An arginine on a strand of the DUF4258 domain-containing protein from Fervidobacterium thailandense marks this binding site, standing beside a patch of leucines and isoleucines and an exposed strand edge. Our binder is an 83-residue minibinder. The structures here are models, so read every effect on binding as a prediction.

Target: MTNSDTKLKNDEGGEVSEIYINRLGRLILLTPHTFQRMIERSIMLDELVEMLESGGSKAILQKSGRIRITDGRITAILQLSFGALYVVTVFKNE

Starting binder: SEEEEEVEIDLSDLAEVLDVLLDNDDADAKVFEFFLSLLAMLMSGKIDIETIRRILEEYAKENPEKRPIVRFFYRFFLRLARR

That arginine is target R26, and the binder's first helix meets it with D19 and D23 while laying leucines across the patch. The binder's strand pairs with target A59 and L61, and its second helix lies by the target's 62–65 turn. Each mutant is built on the best design so far, the parent sequence.

## Mutant 1

The swaps are L14I, D23E and F32T. Binder L14 sits against target L24, A59, I67 and I69, D23 forms a salt bridge with target R26, and F32 rests on target G65. Predicted affinity falls far below the parent's. No reliable pose emerges. A β-branched residue may fit the patch poorly, but the three swaps cannot be separated.

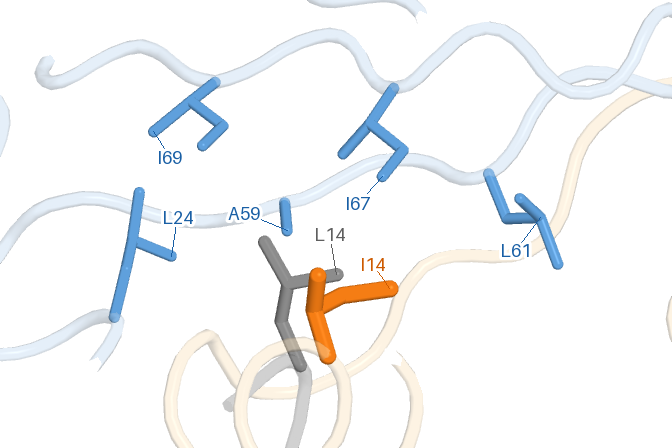
L14I by target L24, A59, L61, I67 and I69, with the old side chain gray, the new one orange and target residues blue. Here and below, any dashes link polar atoms that lie close in one sampled model; some don't hold up in repeat predictions, and the text doesn't count them.

## Mutant 2

E5L changes a loop residue that only grazes target L61, Q62 and K63, and L14G removes the leucine from the patch. The modeled interaction is badly undermined, with no convincing placement of the binder. Glycine is the likelier culprit, since it would leave a cavity and loosen the helix.

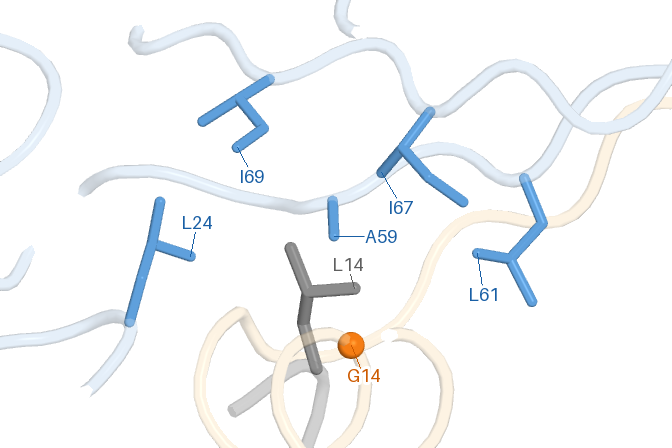
L14G by target L24, A59, L61, I67 and I69.

## Mutant 3

Next come V7K, S12G and F32T. Binder V7 pairs backbones with target L61, S12 brushes target R23, and F32 touches target G65. Relative to the parent, the predicted association weakens. K7 loses the backbone hydrogen bond, T32 finds no lasting contact, and binder E8 loses its salt bridge to target K58. Disrupted strand pairing plausibly contributes.

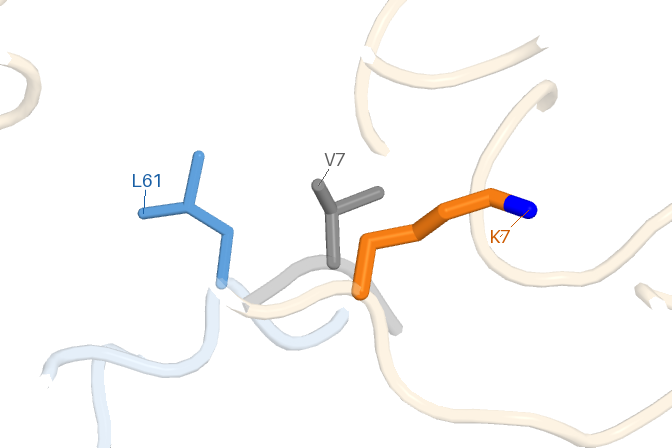
V7K beside target L61.

## Mutant 4

This one combines L14W, A15F and D19H. Binder L14 and A15 both touch target L24, and D19 pairs with target R26. With these in, the design becomes a far weaker binder by prediction. There is no trustworthy pose, but I suspect the aromatic rings overcrowd the patch.

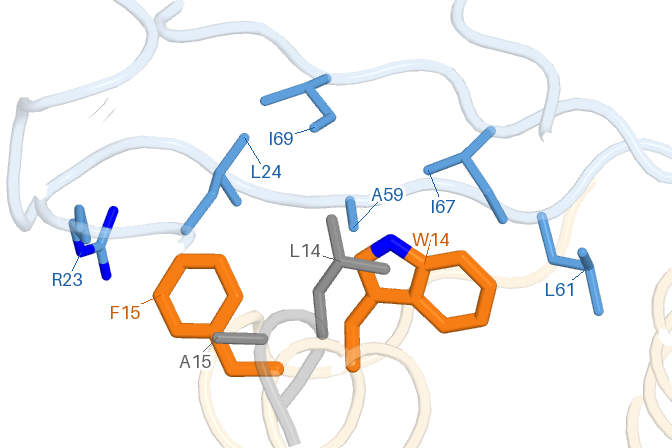
L14W and A15F by target R23, L24, A59, L61, I67 and I69.

## Mutant 5

I9L and L36V exchange aliphatic side chains. Binder I9 pairs with target A59 and leans on L61, while binder L36 touches target L61 and Q62. As a result, predicted affinity is gained, and both swaps enter the parent sequence. L9 keeps its contacts and V36 adds target K63. The shorter valine may let the second helix settle nearer the turn, though either swap could be responsible.

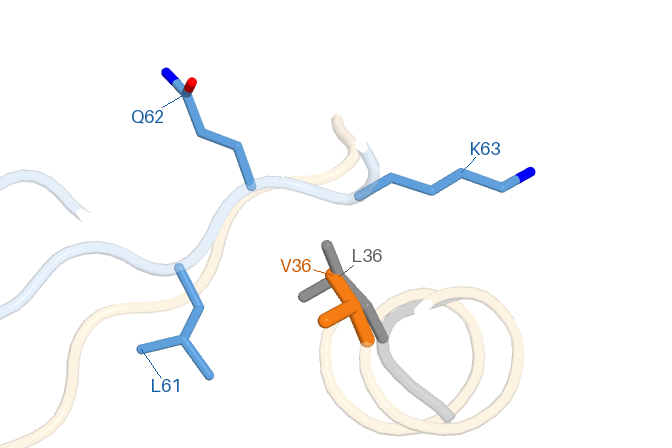
L36V by target L61, Q62 and K63.

## Mutant 6

The swaps are E8Q, L18F and E33Y, at binder residues touching target K58, R26 and K63 respectively. Computed affinity drops sharply. Q8 adds target I60, F18 spreads to target L24 and L85, and Y33 moves to target G65, while binder V36 loses target K63. The added contacts do not explain the drop, though bulky rings might displace the helices.

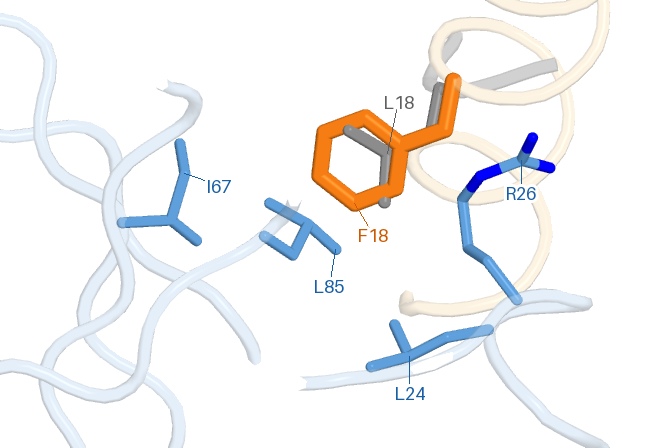
L18F by target L24, R26, I67 and L85.

## Mutant 7

Here we have E6Q, S37E and E65S. Binder E6 lies on target I60 and Q62, hydrogen-bonding to Q62 and pairing with R68. Binder S37 skims target K63, and E65 has no lasting contact. The predicted interaction is reinforced, and all three carry forward. Q6 gives up only the salt bridge, while E37 forms one with target K63, a possible source of the gain.

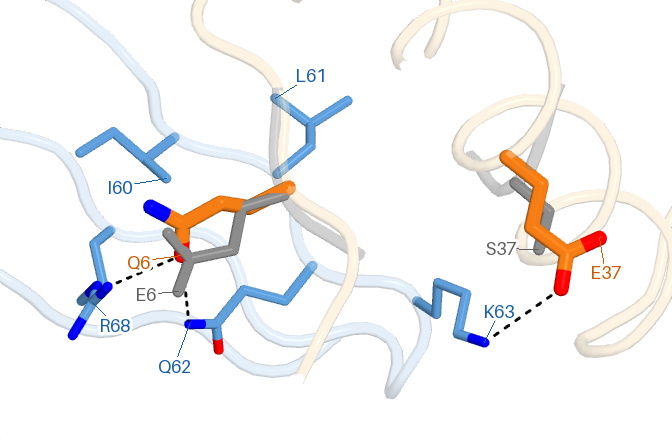
E6Q and S37E by target I60, L61, Q62, K63 and R68.

## Mutant 8

E4Y, E5D and D25P all fall in loops. Binder E4 touches target Q62, E5 touches target K63, and D25 makes no regular contact. Together they strengthen the modeled association, giving a new parent sequence. Y4 only grazes target K63, but D5 hydrogen-bonds to it backbone to backbone, which may help by extending the strand pairing. P25 stays off the target and could stiffen its loop.

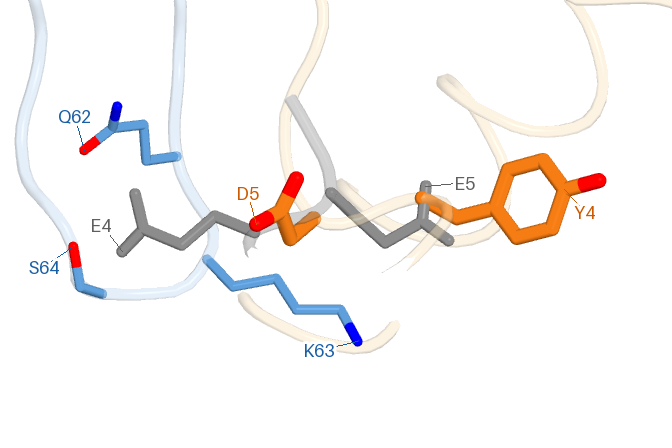
E5D and E4Y by target Q62, K63 and S64.

## Mutant 9

Now take L9W, L11N and L18S. Binder L9 pairs with target A59, L11 covers target S57, K58 and I69, and L18 meets target R26 and L85. The design is expected to be a much weaker binder, and it has no dependable pose. Making two interface leucines polar while enlarging a third probably spoils the hydrophobic face.

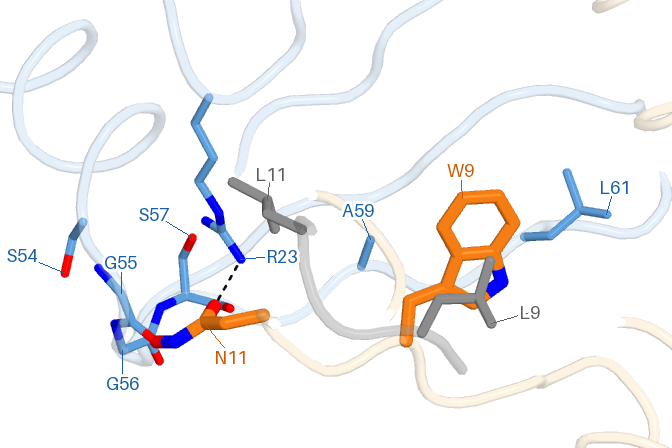
L11N and L9W by target R23, S54, G55, G56, S57, A59 and L61.

## Mutant 10

V17M alone lengthens a first-helix residue that scarcely reaches target L61. A great deal of predicted affinity is lost. M17 does pack against L61, but binder D5, Q6 and F32 lose packing on target K63, Q62 and L61 respectively. The longer side chain seems to wedge the partners apart near the turn.

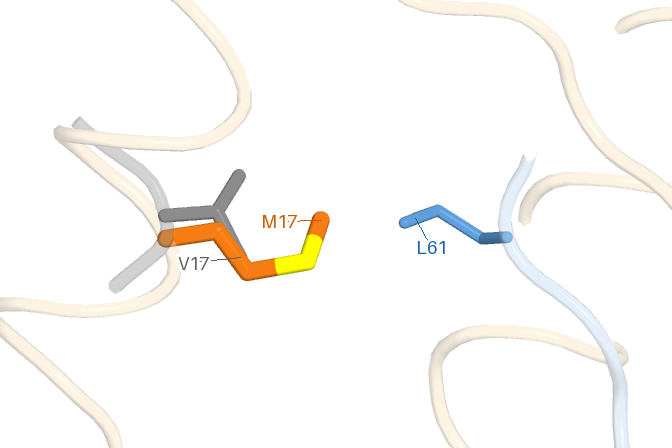
V17M beside target L61.

## Mutant 11

The swaps are L11F, D23F and E37M. Binder L11 lies on target S57, K58 and I69, while D23 and E37 form salt bridges with target R26 and K63. Predicted affinity decreases. F11 reaches more of the patch, including target L24 and A59, but F23 and M37 hold no contact. Losing both charge pairs may outweigh the extra packing.

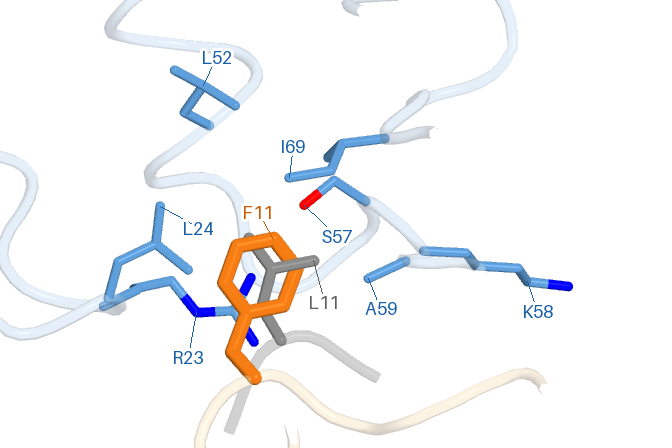
L11F by target R23, L24, L52, S57, K58, A59 and I69.

## Mutant 12

This mutant carries E3R, E8A and D19E. Binder E3 makes no lasting contact, E8 skims target K58 to I60, and D19 pairs with target R26. The modeled interaction is essentially undisturbed, and the parent stays. R3 and A8 contribute little, E19 only grazes R26, and binder E37 lets go of target K63. Neither salt bridge looks essential here.

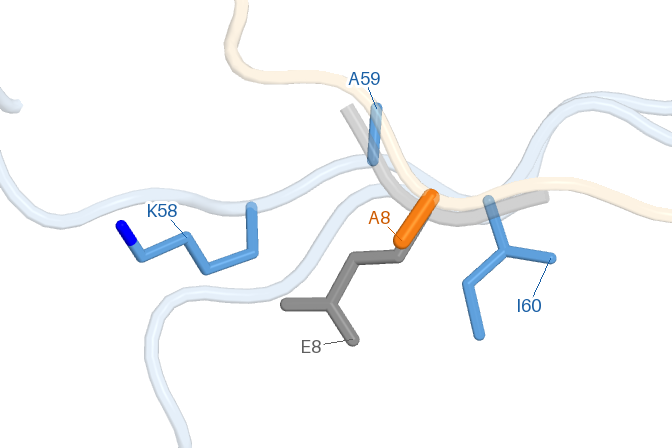
E8A by target K58, A59 and I60.

## Mutant 13

D5L comes with F32Y. Binder D5 bonds to the backbone of target K63, and F32 now lies against target L61, K63, G65 and L80. The pair weakens the predicted association. L5 keeps the backbone bond. Y32 hydrogen-bonds to target Q62's backbone, but binder V36 loses target L61 and Q62, so the larger side chain may push the helix away.

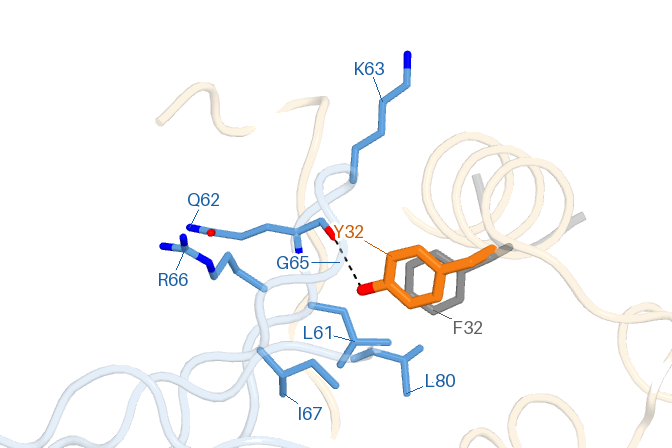
F32Y by target L61, Q62, K63, G65, R66, I67 and L80.

## Mutant 14

D10S changes a strand residue that brushes target K58, and D19E again lengthens a partner of target R26. The binder is predicted to be about as tight as before, so the parent stands. S10 loses touch and E19 again drops the salt bridge, perhaps at little cost because it is exposed to water.

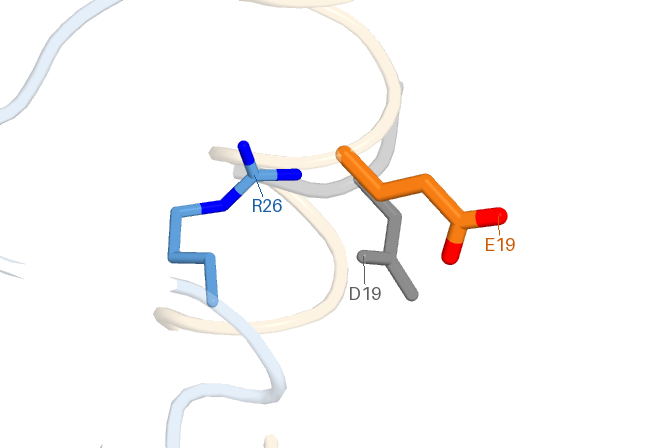
D19E beside target R26.

## Mutant 15

F32N alone replaces the ring lying against target L61, K63, G65 and L80. Predicted affinity is gained, and this becomes the parent sequence. N32 trades that packing for hydrogen bonds to the backbone of target Q62 and K63. A compact amide can apparently satisfy the turn's polar groups without tyrosine's bulk.

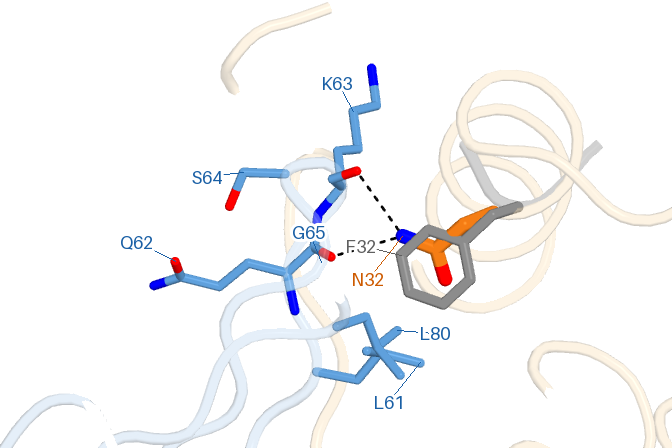
F32N by target L61, Q62, K63, S64, G65 and L80.

## Mutant 16

The swaps are E8R, D19E and N32D. Binder E8 skims target K58 to I60, D19 pairs with target R26, and N32 bonds to the turn. Computed affinity is greatly decreased. R8 rests on target I60, E19 grazes R26, and D32 loses its hold. D19E was tolerated earlier, so suspicion falls on aspartate, which cannot donate a side-chain hydrogen bond, or on arginine near target K58.

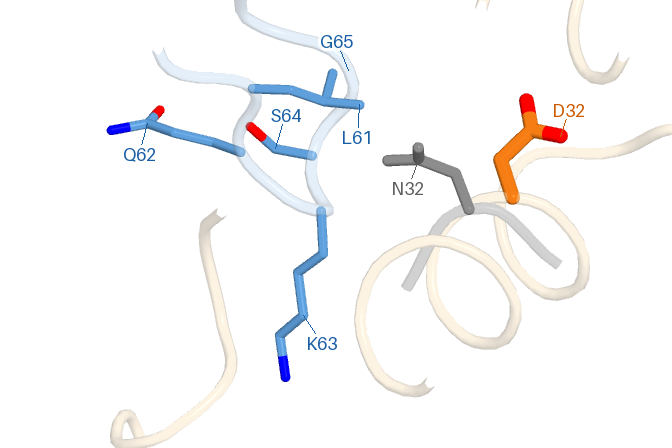
N32D by target L61, Q62, K63, S64 and G65.

## Mutant 17

N32H joins M41K and R67A. Of the old binder residues, only N32 holds the target, through the backbone of Q62 and K63. The predicted interaction is undermined. H32 merely brushes target K63 and L80, suggesting the ring cannot match the amide's geometry. K41 and A67 remain off the target but could affect the fold.

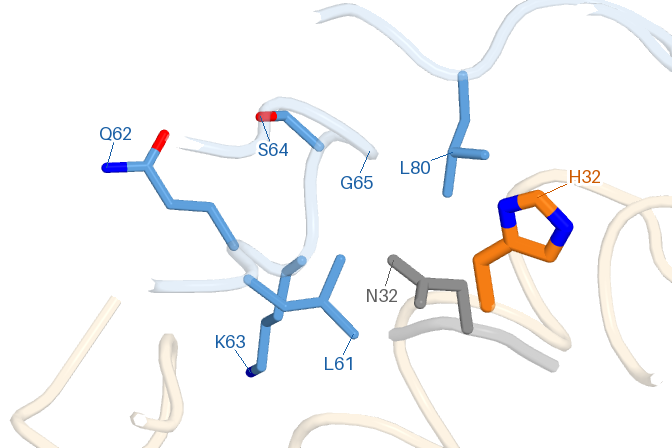
N32H by target L61, Q62, K63, S64, G65 and L80.

## What the target wants

The best design is mutant 15, predicted to bind far better than the start, with a confidently modeled interface. It carries E4Y, E5D, E6Q, I9L, D25P, F32N, L36V, S37E and E65S.

Final binder: SEEYDQVELDLSDLAEVLDVLLDNPDADAKVNEFFVELLAMLMSGKIDIETIRRILEEYAKENPSKRPIVRFFYRFFLRLARR

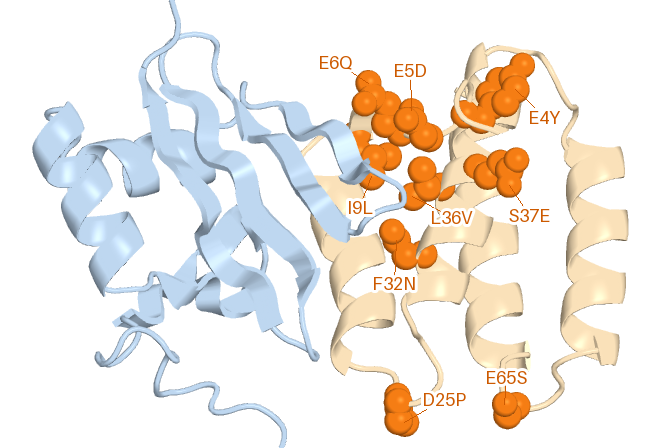
The final complex, with the target pale blue, the binder pale orange and side chains changed from the start as orange spheres.

The predictions favor a binder strand whose positions 5, 7 and 9 pair with the backbone of target K63, L61 and A59. Over the patch they favor leucines at binder 11, 14 and 18, with A15 and V17 kept small, while the untested L22 covers target L80. At the turn they favor asparagine at binder 32, the one gain isolated by a single swap, with V36 and E37 alongside. Acidic binder residues complement target R26 and K63, although the salt bridges from 19 and 37 appear dispensable.

Avoid methionine at binder 17. Less certainly, since these came in combinations, avoid lysine at 7, replacing L14, aromatic or polar residues among the first helix's leucines, and bulk or charge at 32. Fit appears to matter more than extra contact.